# An antibody Fv at the asparagine loop of TusB

An asparagine in a surface loop marked the centre of the site examined on TusB, from *Pectobacterium carotovorum* subsp. *carotovorum*. Both chains of an antibody Fv met around it. All structures were computed, and every statement about binding rests on a prediction for the interface, not on a measurement.

Target: MLHTLSCSPYHADLDTLLRGLDKGDALVLLQDGVIAALAGGNIIHRLLDSAVPLYALRPDVVARGMTEQISNSAVLIGYNEFVQLTVEHPQQLAW

Starting design: VH: QVQLVQSGAEVKKPGASVKVSCKAFGYTFTSYKIHWVRQAPGQGLEWVGWIHPLFGATRYAQKFQGRVTMTRDTSISTAYMELSRLRSDDTAVYYCARGNNYLPVQAFDYWGQGTMVTVSS VL: DIQMTQSPSSVSASVGDRVTIACQASQSLGSDLNWYQQRPGKAPQLLIYKASSLQSGVPSRFSGSGSGTDFTLTINSLQPEDFATYYCQQNDFFPSTFGGGTKLEIK

Predicted complex (target, then binder):
Amino acid sequence: MLHTLSCSPYHADLDTLLRGLDKGDALVLLQDGVIAALAGGNIIHRLLDSAVPLYALRPDVVARGMTEQISNSAVLIGYNEFVQLTVEHPQQLAW
Amino acid sequence: QVQLVQSGAEVKKPGASVKVSCKAFGYTFTSYKIHWVRQAPGQGLEWVGWIHPLFGATRYAQKFQGRVTMTRDTSISTAYMELSRLRSDDTAVYYCARGNNYLPVQAFDYWGQGTMVTVSS
Amino acid sequence: DIQMTQSPSSVSASVGDRVTIACQASQSLGSDLNWYQQRPGKAPQLLIYKASSLQSGVPSRFSGSGSGTDFTLTINSLQPEDFATYYCQQNDFFPSTFGGGTKLEIK
Repeated sequence: MLHTLSCSPYHADLDTLLRGLDKGDALVLLQDGVIAALAGGNIIHRLLDSAVPLYALRPDVVARGMTEQISNSAVLIGYNEFVQLTVEHPQQLAW
Repeated sequence: QVQLVQSGAEVKKPGASVKVSCKAFGYTFTSYKIHWVRQAPGQGLEWVGWIHPLFGATRYAQKFQGRVTMTRDTSISTAYMELSRLRSDDTAVYYCARGNNYLPVQAFDYWGQGTMVTVSS
Repeated sequence: DIQMTQSPSSVSASVGDRVTIACQASQSLGSDLNWYQQRPGKAPQLLIYKASSLQSGVPSRFSGSGSGTDFTLTINSLQPEDFATYYCQQNDFFPSTFGGGTKLEIK
């Protein structure tokens, strides 16, 4: 399943999102959701502990001036790569 | 099992370019990042950057921005690192390593054997 | 960049000894620290990930501990094959950085 987070992690039910992550899933951070991928924070550590692939949409990161602060364990992707993920994961869950 | 096999040693002159290959075996190549790490003689390890083979997405250390290009060919499960405008302090062993997306903080669980690149006039 | 300071830079020890290697980060890493072993002339090999988790196939005489900025690799009952250089690494902050290494030599 492809999970997406498009709002601030402080405005989402992060605990429920993390419990919903299974092997074979992926998480894509969009819009304000990209804040969750800031290195050195508590949120990024909880996401990385889930051991699912973590992606952040590069245009949303760049628009917020955060490129250098995104965790090196995340993958910055463009719109084409995001579309490819939605094809590879036919089931999606927005948070 | 999982194995990364790199191209052979290279000797280059200053100002040239070098392209090192890293062929993956025993796993789904497109599911894991390939990191490049170099080690100058008698020195420690220095991270160069990563490529995600599924998308071709890359991230390079600022020191190498503008001189390094990482690519891949998914049809032969091979990653490449090209370093241009070589200088003598680029002399090092260059390793590829698999970043395991399914471990916390993407530890590098399998490494290639290394490729010696010597830059001398 | 995150500075990773290892100590000591080298250590001499005998087979059967207990050896402790330290790694200090310039900012808190939480538990997000990895340890690698590099034997002379060989590629590095993953020993420990996330401060204390042993990689598959790594002998139980290796252990890791610590969190925040201070981390320790311990080798209990040193064996001949353990004479190598050991590196700590972080891969949360960009760019990924390694410690300067600790060379473990036979006494």

Numbering runs sequentially along each chain. Antibody residues are labelled heavy or light, and all others belong to TusB. Each round was built on, and compared with, the best design so far.

## The heavy-chain face

At the start, heavy W47 and W50 and light N91, D92 and F94 surrounded target N72. Round 1 combined heavy K33N, N101R, Y102R and P104G, and predicted binding was unchanged. In CDR-H1, heavy N33 lost the lysine's hydrogen bonds to the N72 and A74 backbone. In CDR-H3, heavy R101 gained bonds to the backbone of A51 and V52 and lay against L48 and P53. Gains may have offset losses, and the starting design was retained.

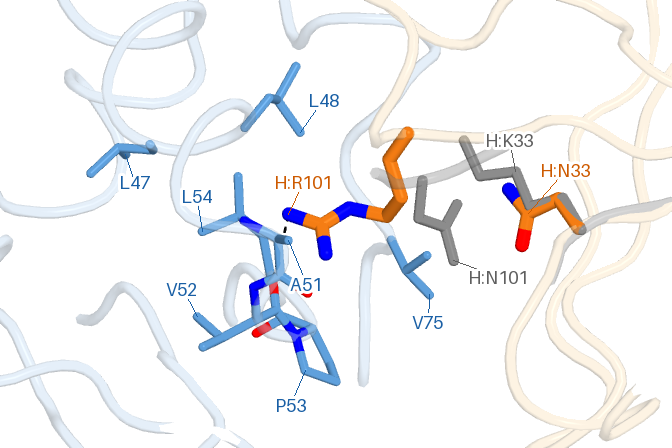
Heavy N101R and K33N near target L48, A51, V52, P53 and V75, with the old binder laid onto the new pose (old side chains gray, new ones orange, target residues blue). Throughout, dashed lines are the polar contacts of just the one model drawn; the description keeps to bonds found in a majority of the models.

Heavy F55L and light F94H, in round 2, left predicted affinity about the same. Heavy F55, in CDR-H2, had covered a patch formed by Y55, I77, E81, Q84 and L85. Leucine no longer reached I77 or L85, but a smaller hydrophobic side chain apparently sufficed. Light H94 gave up contact with E68 and hydrogen-bonded to N72. Neither mutation was kept.

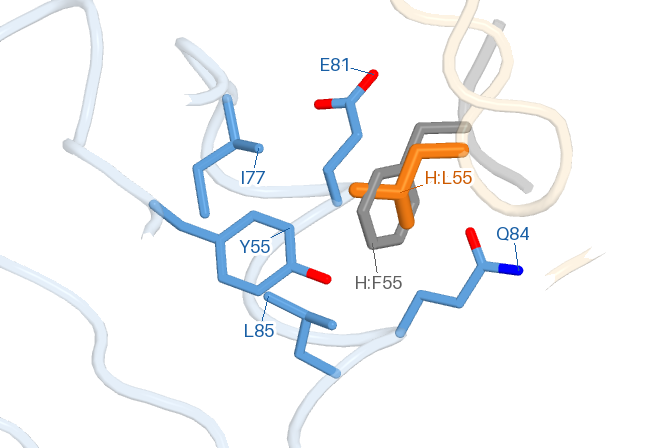
Heavy F55L beside target Y55, I77, E81, Q84 and L85.

Round 3 introduced heavy L54F and F55G with light L29Q and N91T. Predicted binding was essentially unchanged, so the start stood. Glycine nearly vacated the patch, but heavy F54 settled against E81, Q84, L85 and E88, perhaps replacing the missing ring. Light T91 lost the hydrogen bonds to N72 and S73.

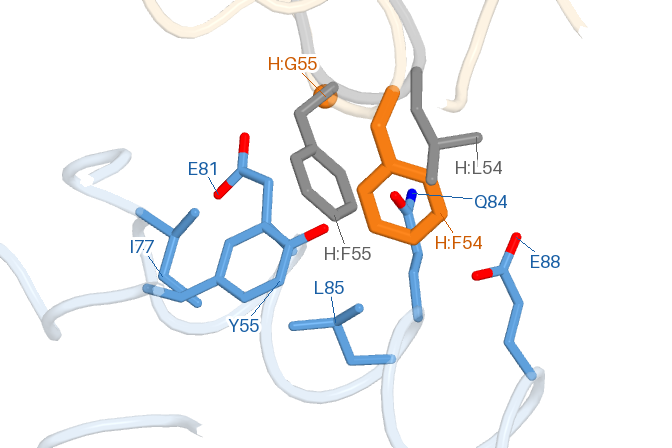
Heavy F55G and L54F with target Y55, I77, E81, Q84, L85 and E88.

In round 4, heavy F55H and Q106N were expected to reduce affinity and were dropped. Heavy H55 retained the phenylalanine's contacts except I77, while heavy N106 added a hydrogen bond to S73. A polar ring may have suited this partly hydrophobic patch poorly, although the mutations were not tested separately.

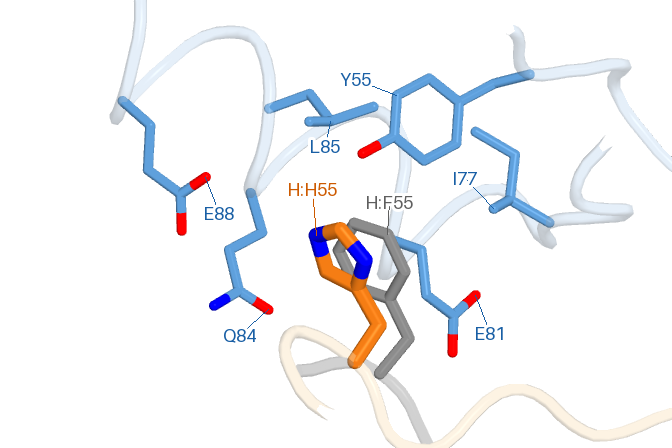
Heavy F55H beside target Y55, I77, E81, Q84 and L85.

## The light chain and the helix bearing H45 and D49

With light D32H and S96N, in round 5, predicted affinity was higher, and this became the best design so far. Light D32, in CDR-L1, had hydrogen-bonded to H45 but held its negative charge close to D49. Histidine rested against H45 and L48 and hydrogen-bonded to D49. Light residue 96 only grazed N72 in either form, making relief of charge repulsion a plausible explanation.

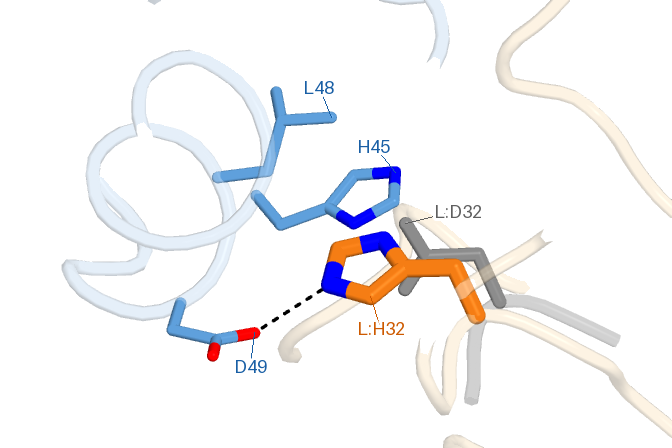
Light D32H with target H45, L48 and D49.

Round 6 tested light K50R, D92T and F93L, which were expected to hurt and were discarded. Light R50 preserved the salt bridge to D49, while light L93 lost contact with G40. In CDR-L3, light T92 kept its backbone bonds to S71 and N72 but exchanged side-chain bonds to G40, H45 and S71 for packing against I44 and L48. Threonine's branching near the backbone may have been awkward here.

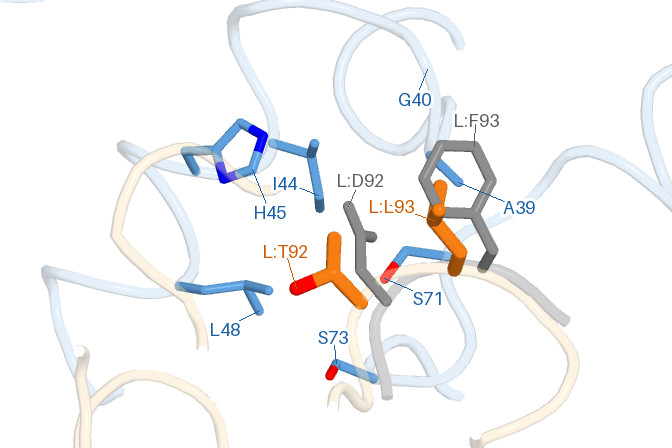
Light D92T and F93L among target A39, G40, I44, H45, L48 and S71.

After heavy Y102L with light G30H and D92Y, in round 7, predicted affinity was far lower, and none was kept. Light Y92 lay against A39, I44, H45 and L48 without the aspartate's side-chain bonds. Light H30 met H45, but light H32 lost L48 and heavy L102 lost P53. A bulky ring may have disturbed the fit against the helix, despite its broad contact.

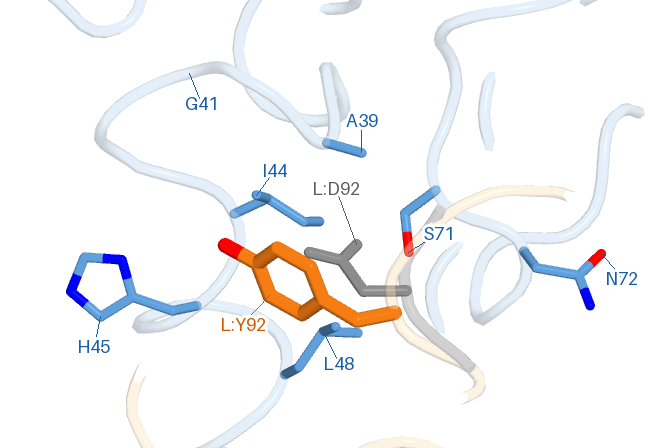
Light D92Y among target A39, I44, H45, L48, S71 and N72.

Round 8 joined heavy N101Y and P104M to light H32E and N96Q. Predicted binding was reduced, and the round 5 design stood. Heavy Y101 gained packing along A51, V52 and P53, and heavy M104 reached D49. However, light E32 returned a negative charge to the vicinity of D49, and the repulsion may have outweighed those additions.

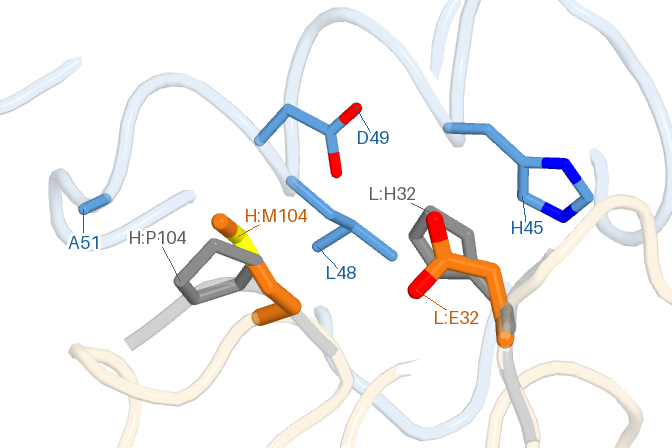
Light H32E and heavy P104M near target H45, L48, D49 and A51.

## CDR-H2 and the surface from T67 to E88

Round 9 comprised heavy L54A, R59S and P104Y with light F93L. Predicted binding was greatly reduced, and the set was rejected. The complex could not be modelled reliably, so the new contacts were unknown. Heavy R59 had hydrogen-bonded to the backbone of T67 and I70, which serine was probably too short to reach, but any of the mutations could have contributed.

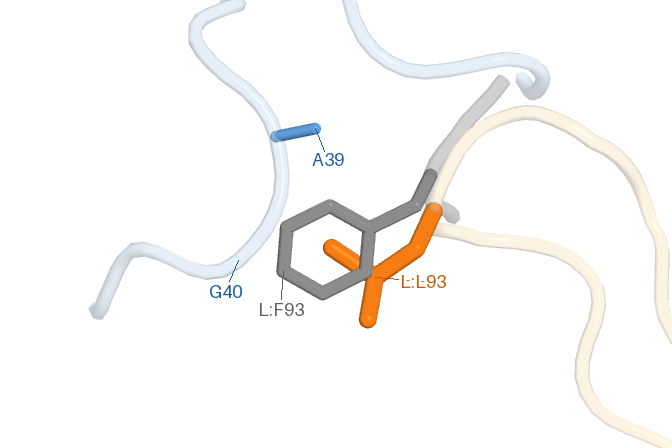
Light F93L with target A39 and G40.

Heavy H52D, A57I, N101I and Q106H, in round 10, were expected to enhance affinity, and all were carried forward. Where alanine had only brushed the strand, heavy I57 packed against V75 and I77 and reached E81. Heavy I101 made firmer contact with P53. Heavy D52 stayed against V75, and heavy H106 stayed against S73, though without the glutamine's hydrogen bond. Fuller hydrophobic packing was a likely contributor.

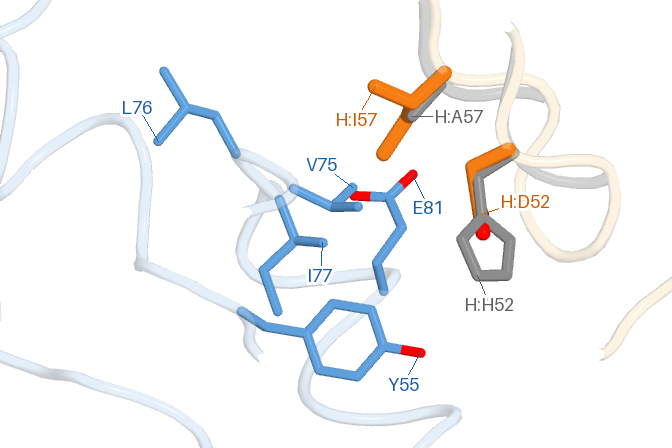
Heavy A57I and H52D beside target Y55, V75, L76, I77 and E81.

Round 11 added heavy L54K with light H32A and N96S. Predicted binding was slightly improved, giving a new best design so far. Heavy K54 formed a salt bridge with E88, which leucine had scarcely reached. Light A32 surrendered the histidine's helix contacts, and light S96 remained marginal to N72. The salt bridge may have compensated, or the histidine's main value may have lain in replacing an acid.

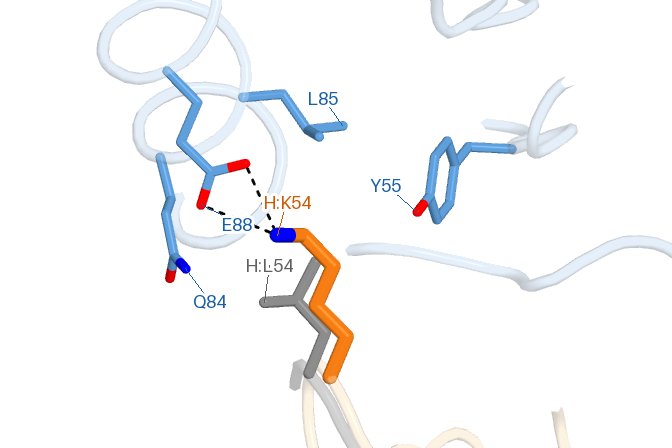
Heavy L54K near target Y55, Q84, L85 and E88.

## The flanks of the central loop

In round 12, heavy K33H, I101M and H106Y with light D92N left predicted affinity about level and were not adopted. Heavy H33 lost bonds to the N72 and S73 backbone, and heavy M101 touched only P53, whereas heavy Y106 reached L48 and bonded to the V52 backbone. Light N92 retained the bonds to S71 and N72, suggesting that a similar shape could serve without the charge.

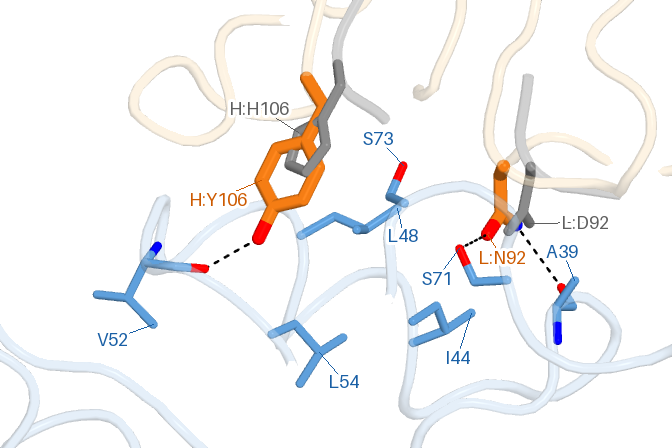
Light D92N and heavy H106Y among target A39, L48, V52, S71 and S73.

Heavy I57V and P104G, in round 13, were expected neither to help nor to hurt, and were left behind. Heavy V57 held V75 but lost I77 and E81. Heavy residue 104 remained peripheral, while heavy V105 gained contact with L48. Covering V75 may have been enough for heavy residue 57.

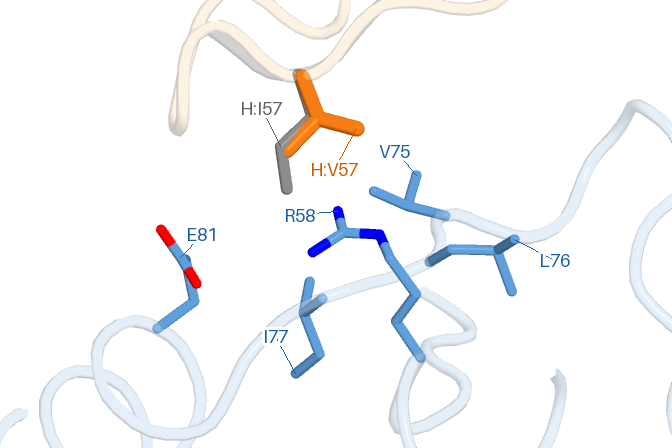
Heavy I57V beside target V75, L76, I77 and E81.

Round 14 brought heavy K33M, F55L and Y102M together with light D92M. Predicted binding was unchanged, and the round 11 design remained. Heavy M33 traded hydrogen bonds for packing against V75, heavy L55 again covered less of its patch, and heavy M102 stayed on A51. Light M92 kept its backbone bonds and lay against A39, I44 and H45. A flexible, unbranched side chain could apparently stand in for the aspartate.

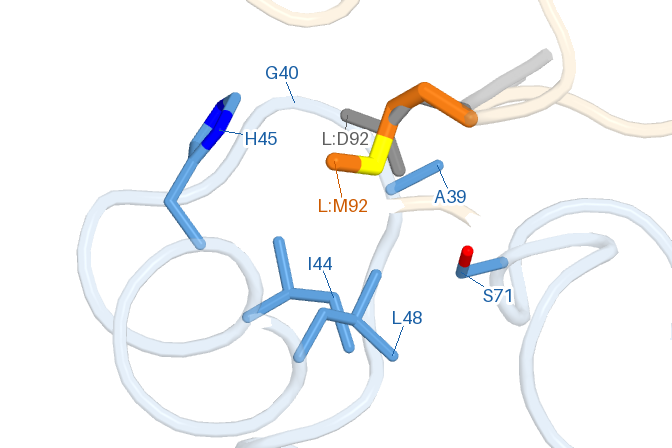
Light D92M among target A39, G40, I44, H45 and S71.

With heavy I101R, Y102G and H106E and light F94N, round 15 gave similar predicted affinity and was not carried forward. Heavy R101 preserved the packing from A51 to P53 and bonded to the A51 backbone, while heavy E106 still met S73. Heavy G102 and light N94 lost packing against A51 and E68 respectively, suggesting that neither aromatic ring was essential.

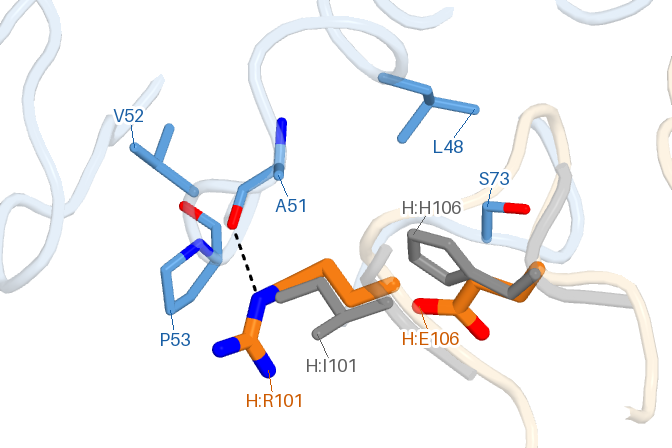
Heavy I101R and H106E near target L48, A51, V52, P53 and S73.

## The residues around N72 and the E81 patch

Round 16 combined heavy F55K and P104R with light F94K and S96N. These were expected to reduce affinity sharply and were rejected. Heavy K55 retained only E81 from the phenylalanine's patch. Heavy R104 bonded to the backbone from L48 to S50, and light K94 to that of I70, but the pose shifted. Heavy W47 lost its packing against N72, and heavy W50 its bond to that residue's backbone. The long, charged side chains may have drawn the antibody out of register.

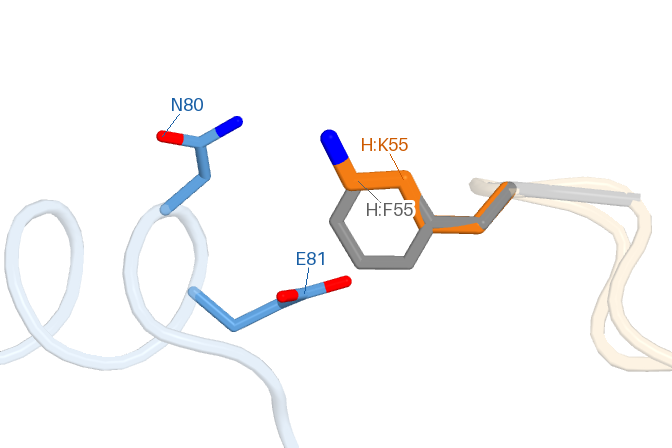
Heavy F55K near target N80 and E81, with the old binder laid onto the new pose.

For heavy K33V with light A32L and N91Y, in round 17, predicted affinity was lower, and nothing was retained. Heavy V33 made no stable contact, and light L32 rested against H45. Light Y91 replaced a hydrogen bond to N72 with packing against N72 and S73. Since earlier variants had tolerated losing heavy K33 or light N91, crowding by the tyrosine was a possible cause.

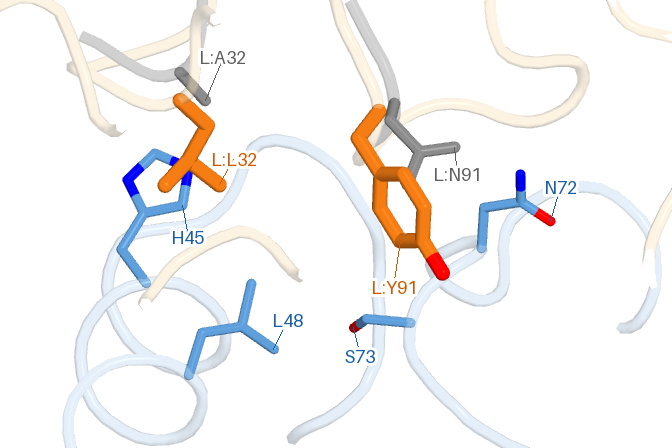
Light N91Y and A32L with target H45, L48, N72 and S73.

Round 18 introduced heavy K33N, R59Y and Y102M, which were expected to hurt and were not kept. Heavy Y59 bonded to the L76 backbone in place of the arginine's bonds to T67, I70 and S71. Heavy N33 had no lasting contact, and heavy M102 stayed on A51. Both had appeared in neutral variants, so the loss of the arginine was the likeliest explanation.

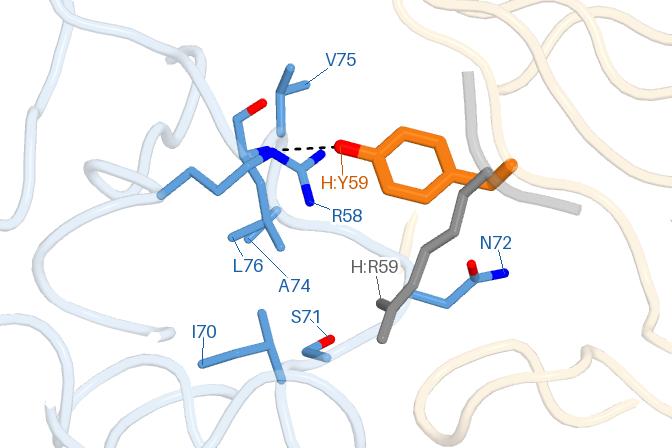
Heavy R59Y near target I70, S71, N72, V75 and L76.

## The interface as a whole

The best design overall came from round 11. It differed from the start by heavy H52D, L54K, A57I, N101I and Q106H and light D32A. Its predicted affinity was far higher, and its interface was modelled with confidence.

Final design: VH: QVQLVQSGAEVKKPGASVKVSCKAFGYTFTSYKIHWVRQAPGQGLEWVGWIDPKFGITRYAQKFQGRVTMTRDTSISTAYMELSRLRSDDTAVYYCARGNIYLPVHAFDYWGQGTMVTVSS VL: DIQMTQSPSSVSASVGDRVTIACQASQSLGSALNWYQQRPGKAPQLLIYKASSLQSGVPSRFSGSGSGTDFTLTINSLQPEDFATYYCQQNDFFPSTFGGGTKLEIK

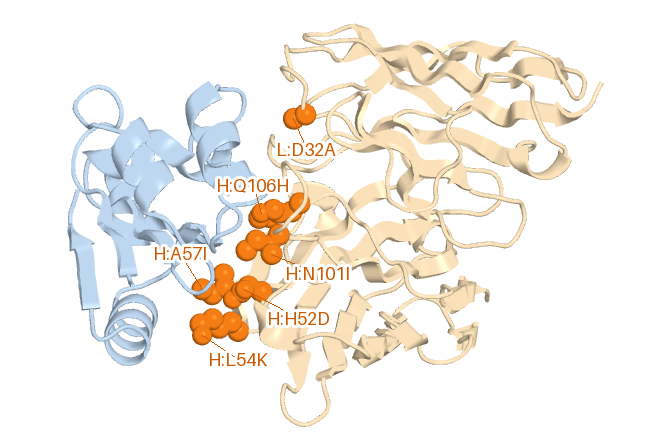
The final complex, with TusB pale blue, the antibody pale orange and side chains that differ from the start as orange spheres.

Because mutations were always grouped, the preferences at single positions remained inferences. The predictions favored a binder that enclosed target N72 with heavy W47 and W50 and light N91 and D92, while heavy R59 held the neighbouring backbone. Light position 92 accepted aspartate, asparagine or methionine, and light position 91 suited a small polar residue. Around this core, they favored hydrophobic side chains at heavy 55 and 57, over the surface formed by Y55, V75, I77 and L85. The best design also placed lysines opposite the target's acids, heavy K54 at E88 and light K50 at D49. Heavy position 33 and much of CDR-H3 were more permissive.

The predictions disfavored an acid at light 32, threonine or tyrosine at light 92, a bulky ring at light 91, a polar or charged residue at heavy 55, and the loss of heavy R59.